Q: A phenylalanine is the only aromatic residue in this site on a BolA protein from the Candida/Lodderomyces clade. How does a nanobody meet it?

Target: MFRRCIKSMSTSVSTKGPIETSIANKLTTNFKPTFLEVRNDSHKHAGHHGLRGATNTTESHFFVKMQSEAFNGLNLPSRHRLVYGALDDEFKNHGLHALQMKLKGTNETMN

Starting nanobody: DVQLVESGGGLVQPGGSLRLSCAASESIAGFLFIAWYRQGPGEQRELVAVISSSGITEYADSVKGRFTISRDNAKNMVYLLMSNLRPEDTAVYYCNRLGGRPWGQGTQVTVSS

Modelled complex:
Amino acid sequence: MFRRCIKSMSTSVSTKGPIETSIANKLTTNFKPTFLEVRNDSHKHAGHHGLRGATNTTESHFFVKMQSEAFNGLNLPSRHRLVYGALDDEFKNHGLHALQMKLKGTNETMN
Amino acid sequence: DVQLVESGGGLVQPGGSLRLSCAASESIAGFLFIAWYRQGPGEQRELVAVISSSGITEYADSVKGRFTISRDNAKNMVYLLMSNLRPEDTAVYYCNRLGGRPWGQGTQVTVSS
Repeated sequence: MFRRCIKSMSTSVSTKGPIETSIANKLTTNFKPTFLEVRNDSHKHAGHHGLRGATNTTESHFFVKMQSEAFNGLNLPSRHRLVYGALDDEFKNHGLHALQMKLKGTNETMN
Repeated sequence: DVQLVESGGGLVQPGGSLRLSCAASESIAGFLFIAWYRQGPGEQRELVAVISSSGITEYADSVKGRFTISRDNAKNMVYLLMSNLRPEDTAVYYCNRLGGRPWGQGTQVTVSS
């Protein structure tokens, strides 16, 4: 049963820095997802003025797609707040600048 | 390995109140999220309320304003205060880490006139 959650990394995590690894680990531990995709989108934002002077320009922007029983019964704002809470250290101390998310319960279709 | 045991369920009339308890066999201070879930007849188990280690709470829309989750790390207890209960709240209620397994026995709440 737990093996299904351990290897969701087949979704484009072959090249990872420490922040991407921390995101994937924390989301796996805290949400036990049935599906998890963590994608580093930082290259799409190179030169973005919000990164001017930033020390983290290579792991600043991520996309997360996640399906978890933890979201069944929660509206979207509540789901977002839980994920931000789980990744608070990355935002405050490690230069995570932006996180785009698709968060679904197990009773919803994941595309 | 932490065991979580639910109690405090029972039969109550619509509009009534119950307080559910969740007792942990050891420290819960290291758990970032602890949650109450419920499963009604023929339904999927759904999250009802979650509380973080810092005390931040989130609720399902169906219970917001009526239920209050709380956590006492020193006593290794988590509580769910349920007020203004409705027949739709009838379910077995479970306490666990967010996304956690295995599930305990749960505690039955029945709201019936």

A: That residue is F31, with numbering sequential along each chain rather than by an antibody scheme. Binder L98 rests against it and target A70. Binder L32, F33 and V50 cover target N30, L82 and A86, while binder E58 forms a salt bridge with target R81. All structures and outcomes here are computed, with no experimental check.

Q: Each round mutates the parent, the best design so far. What do F33→L in CDR1 and R97→Y in CDR3 do?

A: The pair is predicted to destabilize the complex. Binder F33 lies against target N30, L82 and A86, whereas R97 only grazes target T29. The variant has no reliable pose, and neither mutation can be blamed separately.

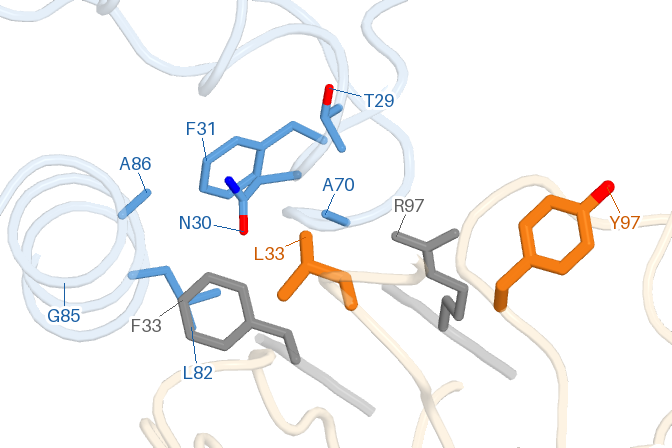
F33→L and R97→Y near target T29, N30 and L82, with old side chains gray, new ones orange and target residues blue. Throughout, dashed lines are the polar contacts of just the one model drawn; only those that persist from model to model count as bonds in the text.

Q: And F33→S alone?

A: A large destabilization is predicted, with no dependable pose. Serine is small and polar, so it probably leaves bare the greasy surface of target L82 and A86 that the ring covers.

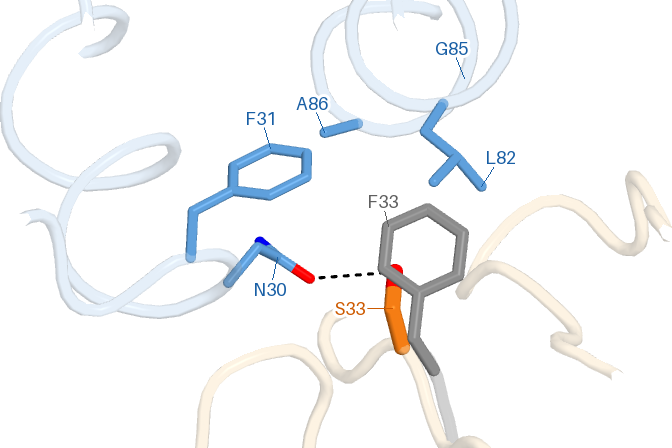
F33→S beside target N30, L82 and A86.

Q: What about R101→G in CDR3?

A: This is predicted to stabilize the complex, and it becomes the parent. The arginine only brushes target E69, and the glycine only brushes target K32, but neighboring binder G100 gains a backbone hydrogen bond to K32. Binder L47 loses contact with target A70. A more flexible, less positive loop may approach the lysine more easily.

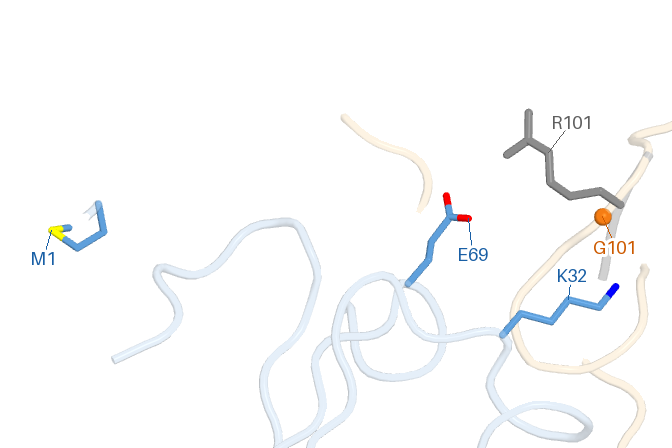
R101→G with target K32 and E69.

Q: How does L98→K, also in CDR3, fare?

A: It is predicted to destabilize the complex severely, leaving no trustworthy pose. Leucine sits against target F31 and A70, a nonpolar patch where burying a charge is probably costly.

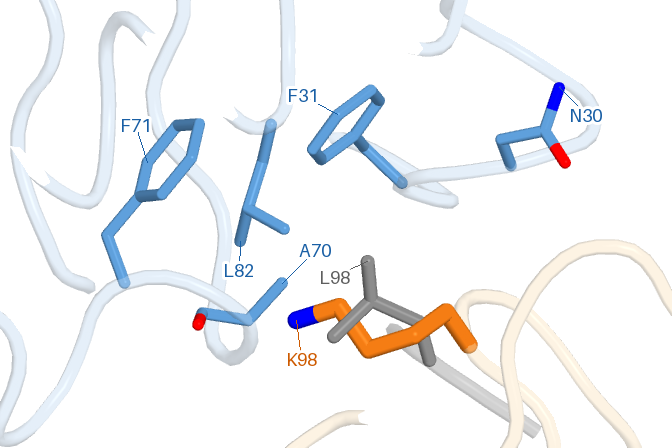
L98→K, overlaid on the parent's pose, near target F31 and A70.

Q: And L98→I?

A: Here too the complex is predicted to be far less stable, and the pose is uncertain. Isoleucine is just as greasy but branches closer to the backbone, which suggests that shape matters against target F31 and A70.

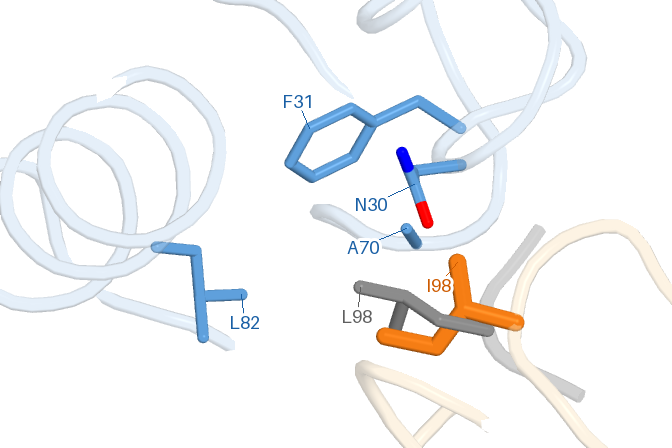
L98→I beside target F31 and A70.

Q: What happens with the binder's own F31→Y, in CDR1, plus L98→P?

A: Strong destabilization is predicted, without a credible pose. Binder F31 has no lasting target contact. Proline removes the leucine that meets target F31 and A70 and constrains the backbone, making it the likelier cause, though it is not tested alone.

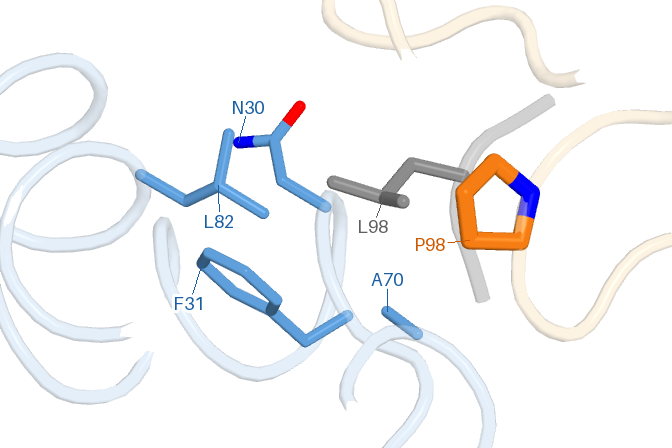
L98→P near target F31 and A70.

Q: How about E58→S in CDR2 with G99→I in CDR3?

A: Together they are predicted to destabilize the complex. Serine touches target L82 and bonds to the backbone of target S78, but gives up glutamate's salt bridge with R81. Isoleucine presses on target F31, K32 and A70, which glycine only skims. Binder T57 gains a backbone hydrogen bond to target R81, while those from binder L47 to target N72 and binder G100 to target K32 disappear. The added packing seems not to repay these losses.

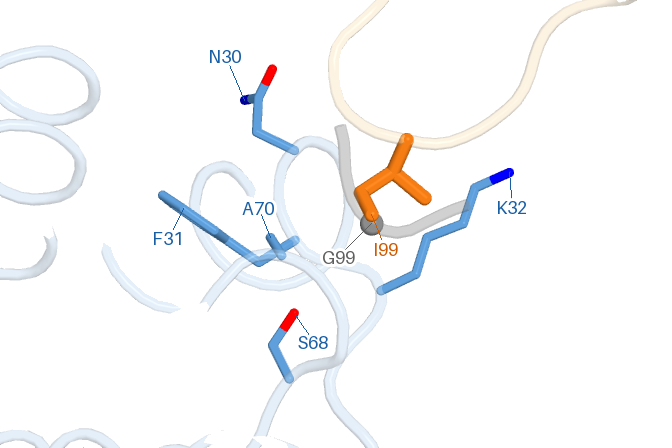
G99→I among target F31, K32 and A70.

Q: What do F33→Y and I34→M in CDR1 do?

A: They are predicted to stabilize the complex greatly, and both pass into the new parent. Tyrosine keeps the packing on target L82 and trades contact with target N30 for a hydrogen bond to the L82 backbone. Binder R97 also gains a bond to the backbone of target T29. Position 34 has no steady target contact before or after, so tyrosine's hydroxyl is the more obvious explanation, but methionine could contribute by supporting the fold.

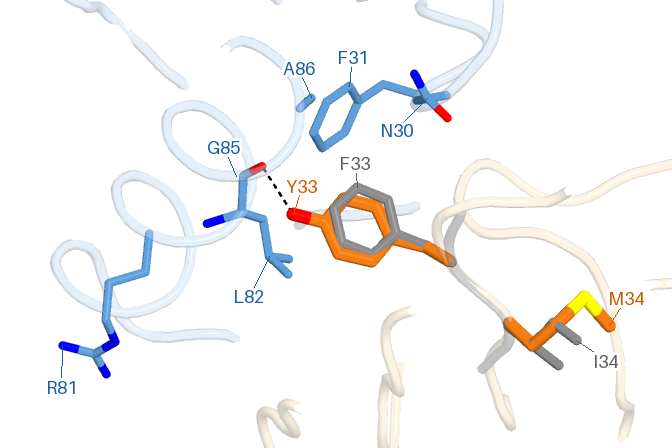
F33→Y and I34→M near target N30, L82 and A86.

Q: Suppose the binder takes F31→Y and Y33→F?

A: The prediction is a much less stable complex. Phenylalanine at 33 touches target N30 and L82 but cannot make the hydrogen bond, and a backbone bond from binder G101 to target K32 also goes. Binder position 31 stays out of contact. This fits a role for the Y33 hydroxyl without isolating it.

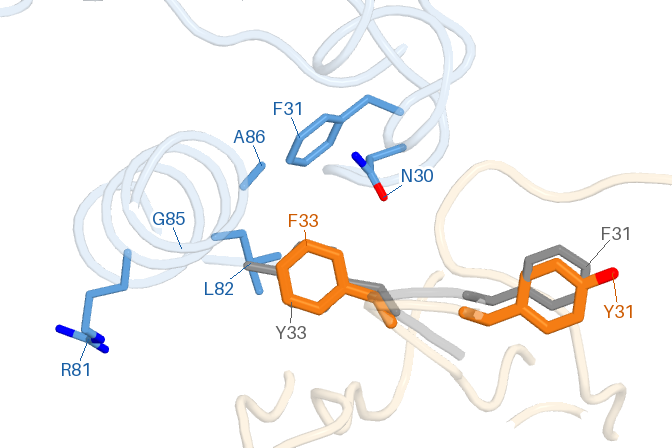
Y33→F and F31→Y in the binder, with target N30 and L82.

Q: And S53→R in CDR2?

A: Predicted stability is essentially unchanged, so the parent stays. Neither side chain holds a target contact. Binder Q44 loses its packing on target N107 and binder R45 its backbone bond to target N72, apparently at little cost.

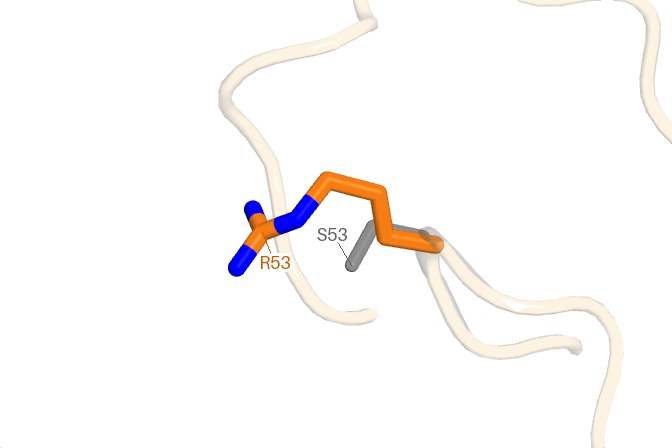
S53→R, with no target residue close enough to show.

Q: What does L98→V do?

A: It is predicted to destabilize the complex. Valine still reaches target F31 and A70, and binder Y33 now touches that F31 too. However, binder G100 loses its bond to target K32, and the same Q44 and R45 contacts go. The shorter, branched side chain may make the loop sit differently.

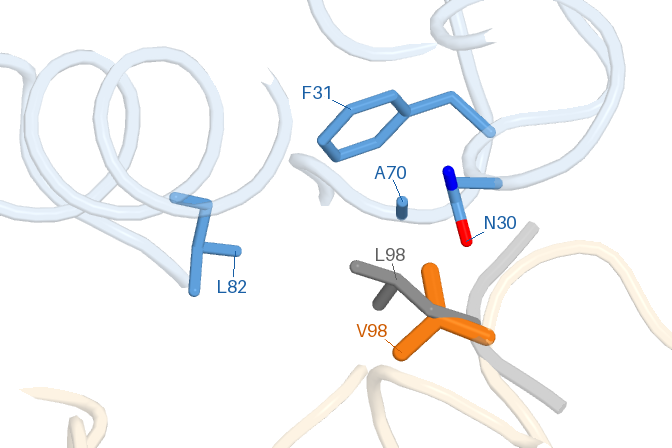
L98→V against target F31 and A70.

Q: What about Y33→F with L98→I?

A: A steep drop in the complex's stability is predicted. Both new residues touch target F31, and isoleucine retains target A70. Yet the hydrogen bond to target L82 is gone, along with those from binder R97 to target T29 and binder G100 and G101 to target K32. Nonpolar contact appears to be a poor substitute.

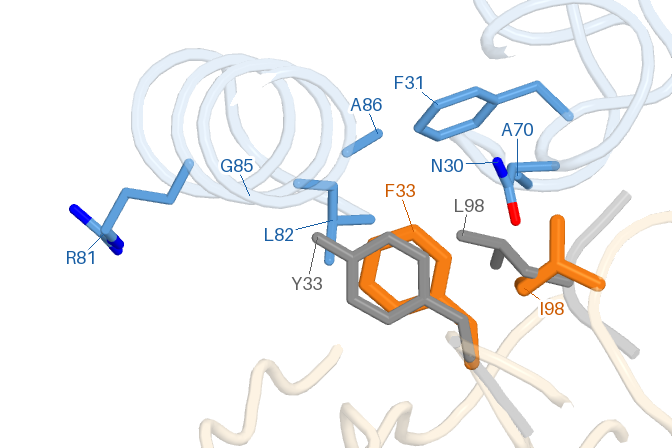
Y33→F and L98→I around target F31, A70 and L82.

Q: And Y33→W with G99→Q?

A: This pair is predicted to destabilize the complex heavily, and no convincing pose emerges. Tryptophan replaces the hydroxyl bonded to target L82 with a bulkier ring, while glutamine adds a side chain where glycine skims target N30, F31 and K32. Either could crowd the interface.

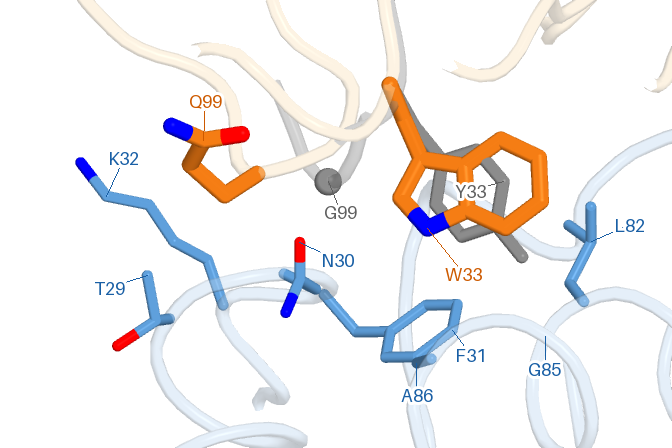
Y33→W and G99→Q near target N30, F31, K32 and L82.

Q: How does G100→F in CDR3 turn out?

A: The complex is predicted to be destabilized. The ring lies on target T29 and K32, but glycine's backbone bond to K32 is lost, as are the bonds from binder R97 to target T29 and binder R45 to target N72. Glycine may allow a loop shape that phenylalanine does not.

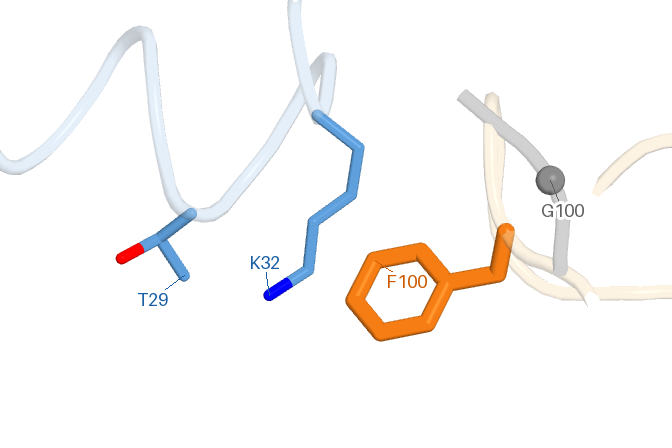
G100→F beside target T29 and K32.

Q: What of L98→E with G101→Y?

A: They are predicted to destabilize the complex sharply, with no reliable pose. Glutamate brings charge to the nonpolar patch at target F31 and A70, and tyrosine replaces a glycine whose backbone bonds to target K32. Their separate effects are unknown.

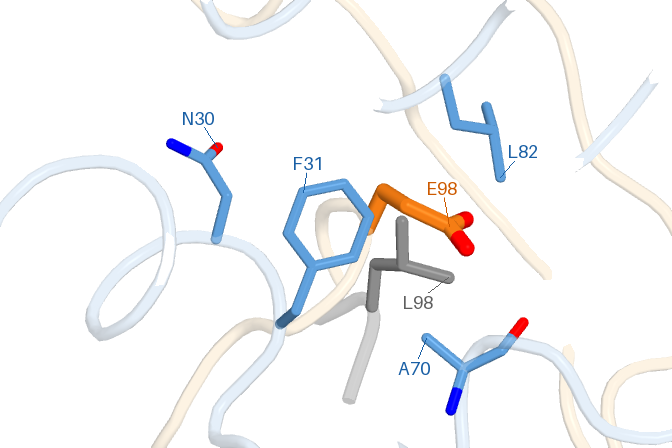
L98→E near target F31 and A70.

Q: And G55→L with I56→D in CDR2?

A: Stabilization of the complex is predicted, and this becomes the parent. Neither position has a steady target contact before or after. Binder L32 loses its packing on target N30 and binder R97 its bond to target T29, so the contacts do not explain the gain.

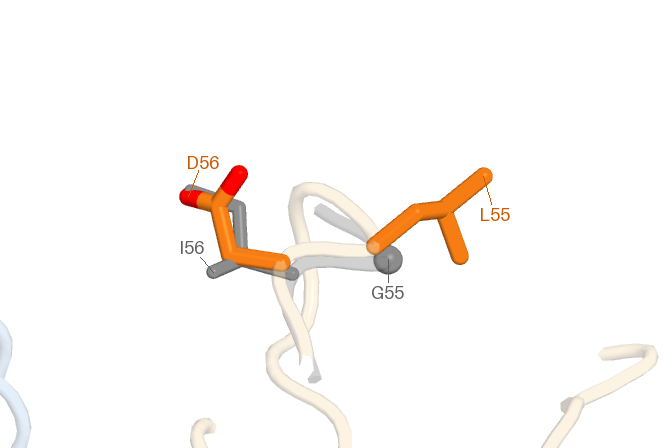
G55→L and I56→D, with no target residue near enough to draw.

Q: What happens with Y33→W and G99→E?

A: They are predicted to destabilize the complex greatly. In the parent, Y33 bonds to the backbone of target L82 and G99 to that of target N30. The variant adopts a different pose, with tryptophan on target L76 and glutamate on target K102, perhaps because the original arrangement cannot hold the larger residues.

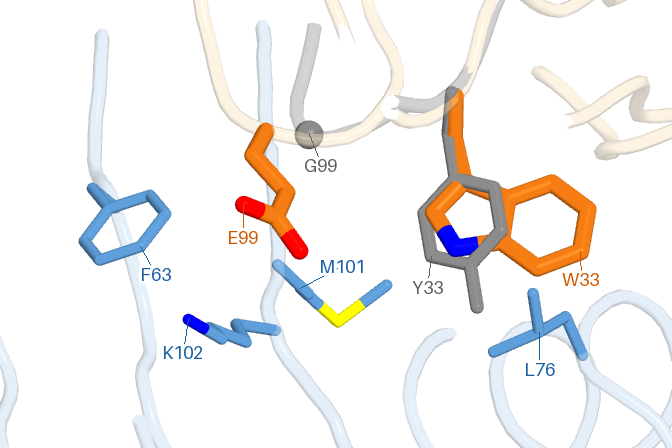
Y33→W and G99→E near target L76 and K102, with the parent overlaid on the variant's pose.

Q: Which design is best overall?

A: The one carrying F33→Y, I34→M, G55→L, I56→D and R101→G. Its modelled interface is confident, and its complex is predicted to be far more stable than the starting one.

Final nanobody: DVQLVESGGGLVQPGGSLRLSCAASESIAGFLYMAWYRQGPGEQRELVAVISSSLDTEYADSVKGRFTISRDNAKNMVYLLMSNLRPEDTAVYYCNRLGGGPWGQGTQVTVSS

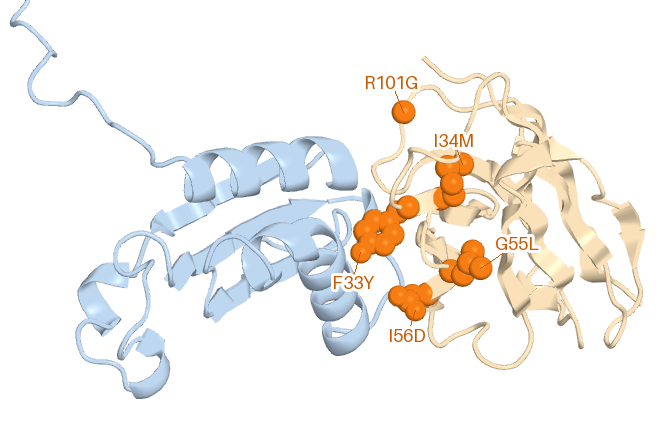
The final complex, with the target pale blue, the binder pale orange and side chains that differ from the start as orange spheres.

Q: What does this target want from a binder?

A: The predictions favor tyrosine at binder position 33, covering target L82 and bonding to its backbone, and leucine at 98, fitted against target F31 and A70. They favor glycines at 99 to 101, which seem to let the CDR3 backbone approach target N30 and K32. Binder E58 pairs with target R81, though its value is never isolated. In the framework, binder R45 forms a salt bridge with target E69, L47 bonds to the backbone of target N72, and D61 bonds to target N75, all untested by mutation.

The predictions argue against charge or branching next to the backbone at 98, a small polar residue at 33, and bulk at 100. Tryptophan at 33 and larger residues at 99 also fare poorly, though only in combinations. Above all, they discourage gaining nonpolar contact at the expense of hydrogen bonds to the target.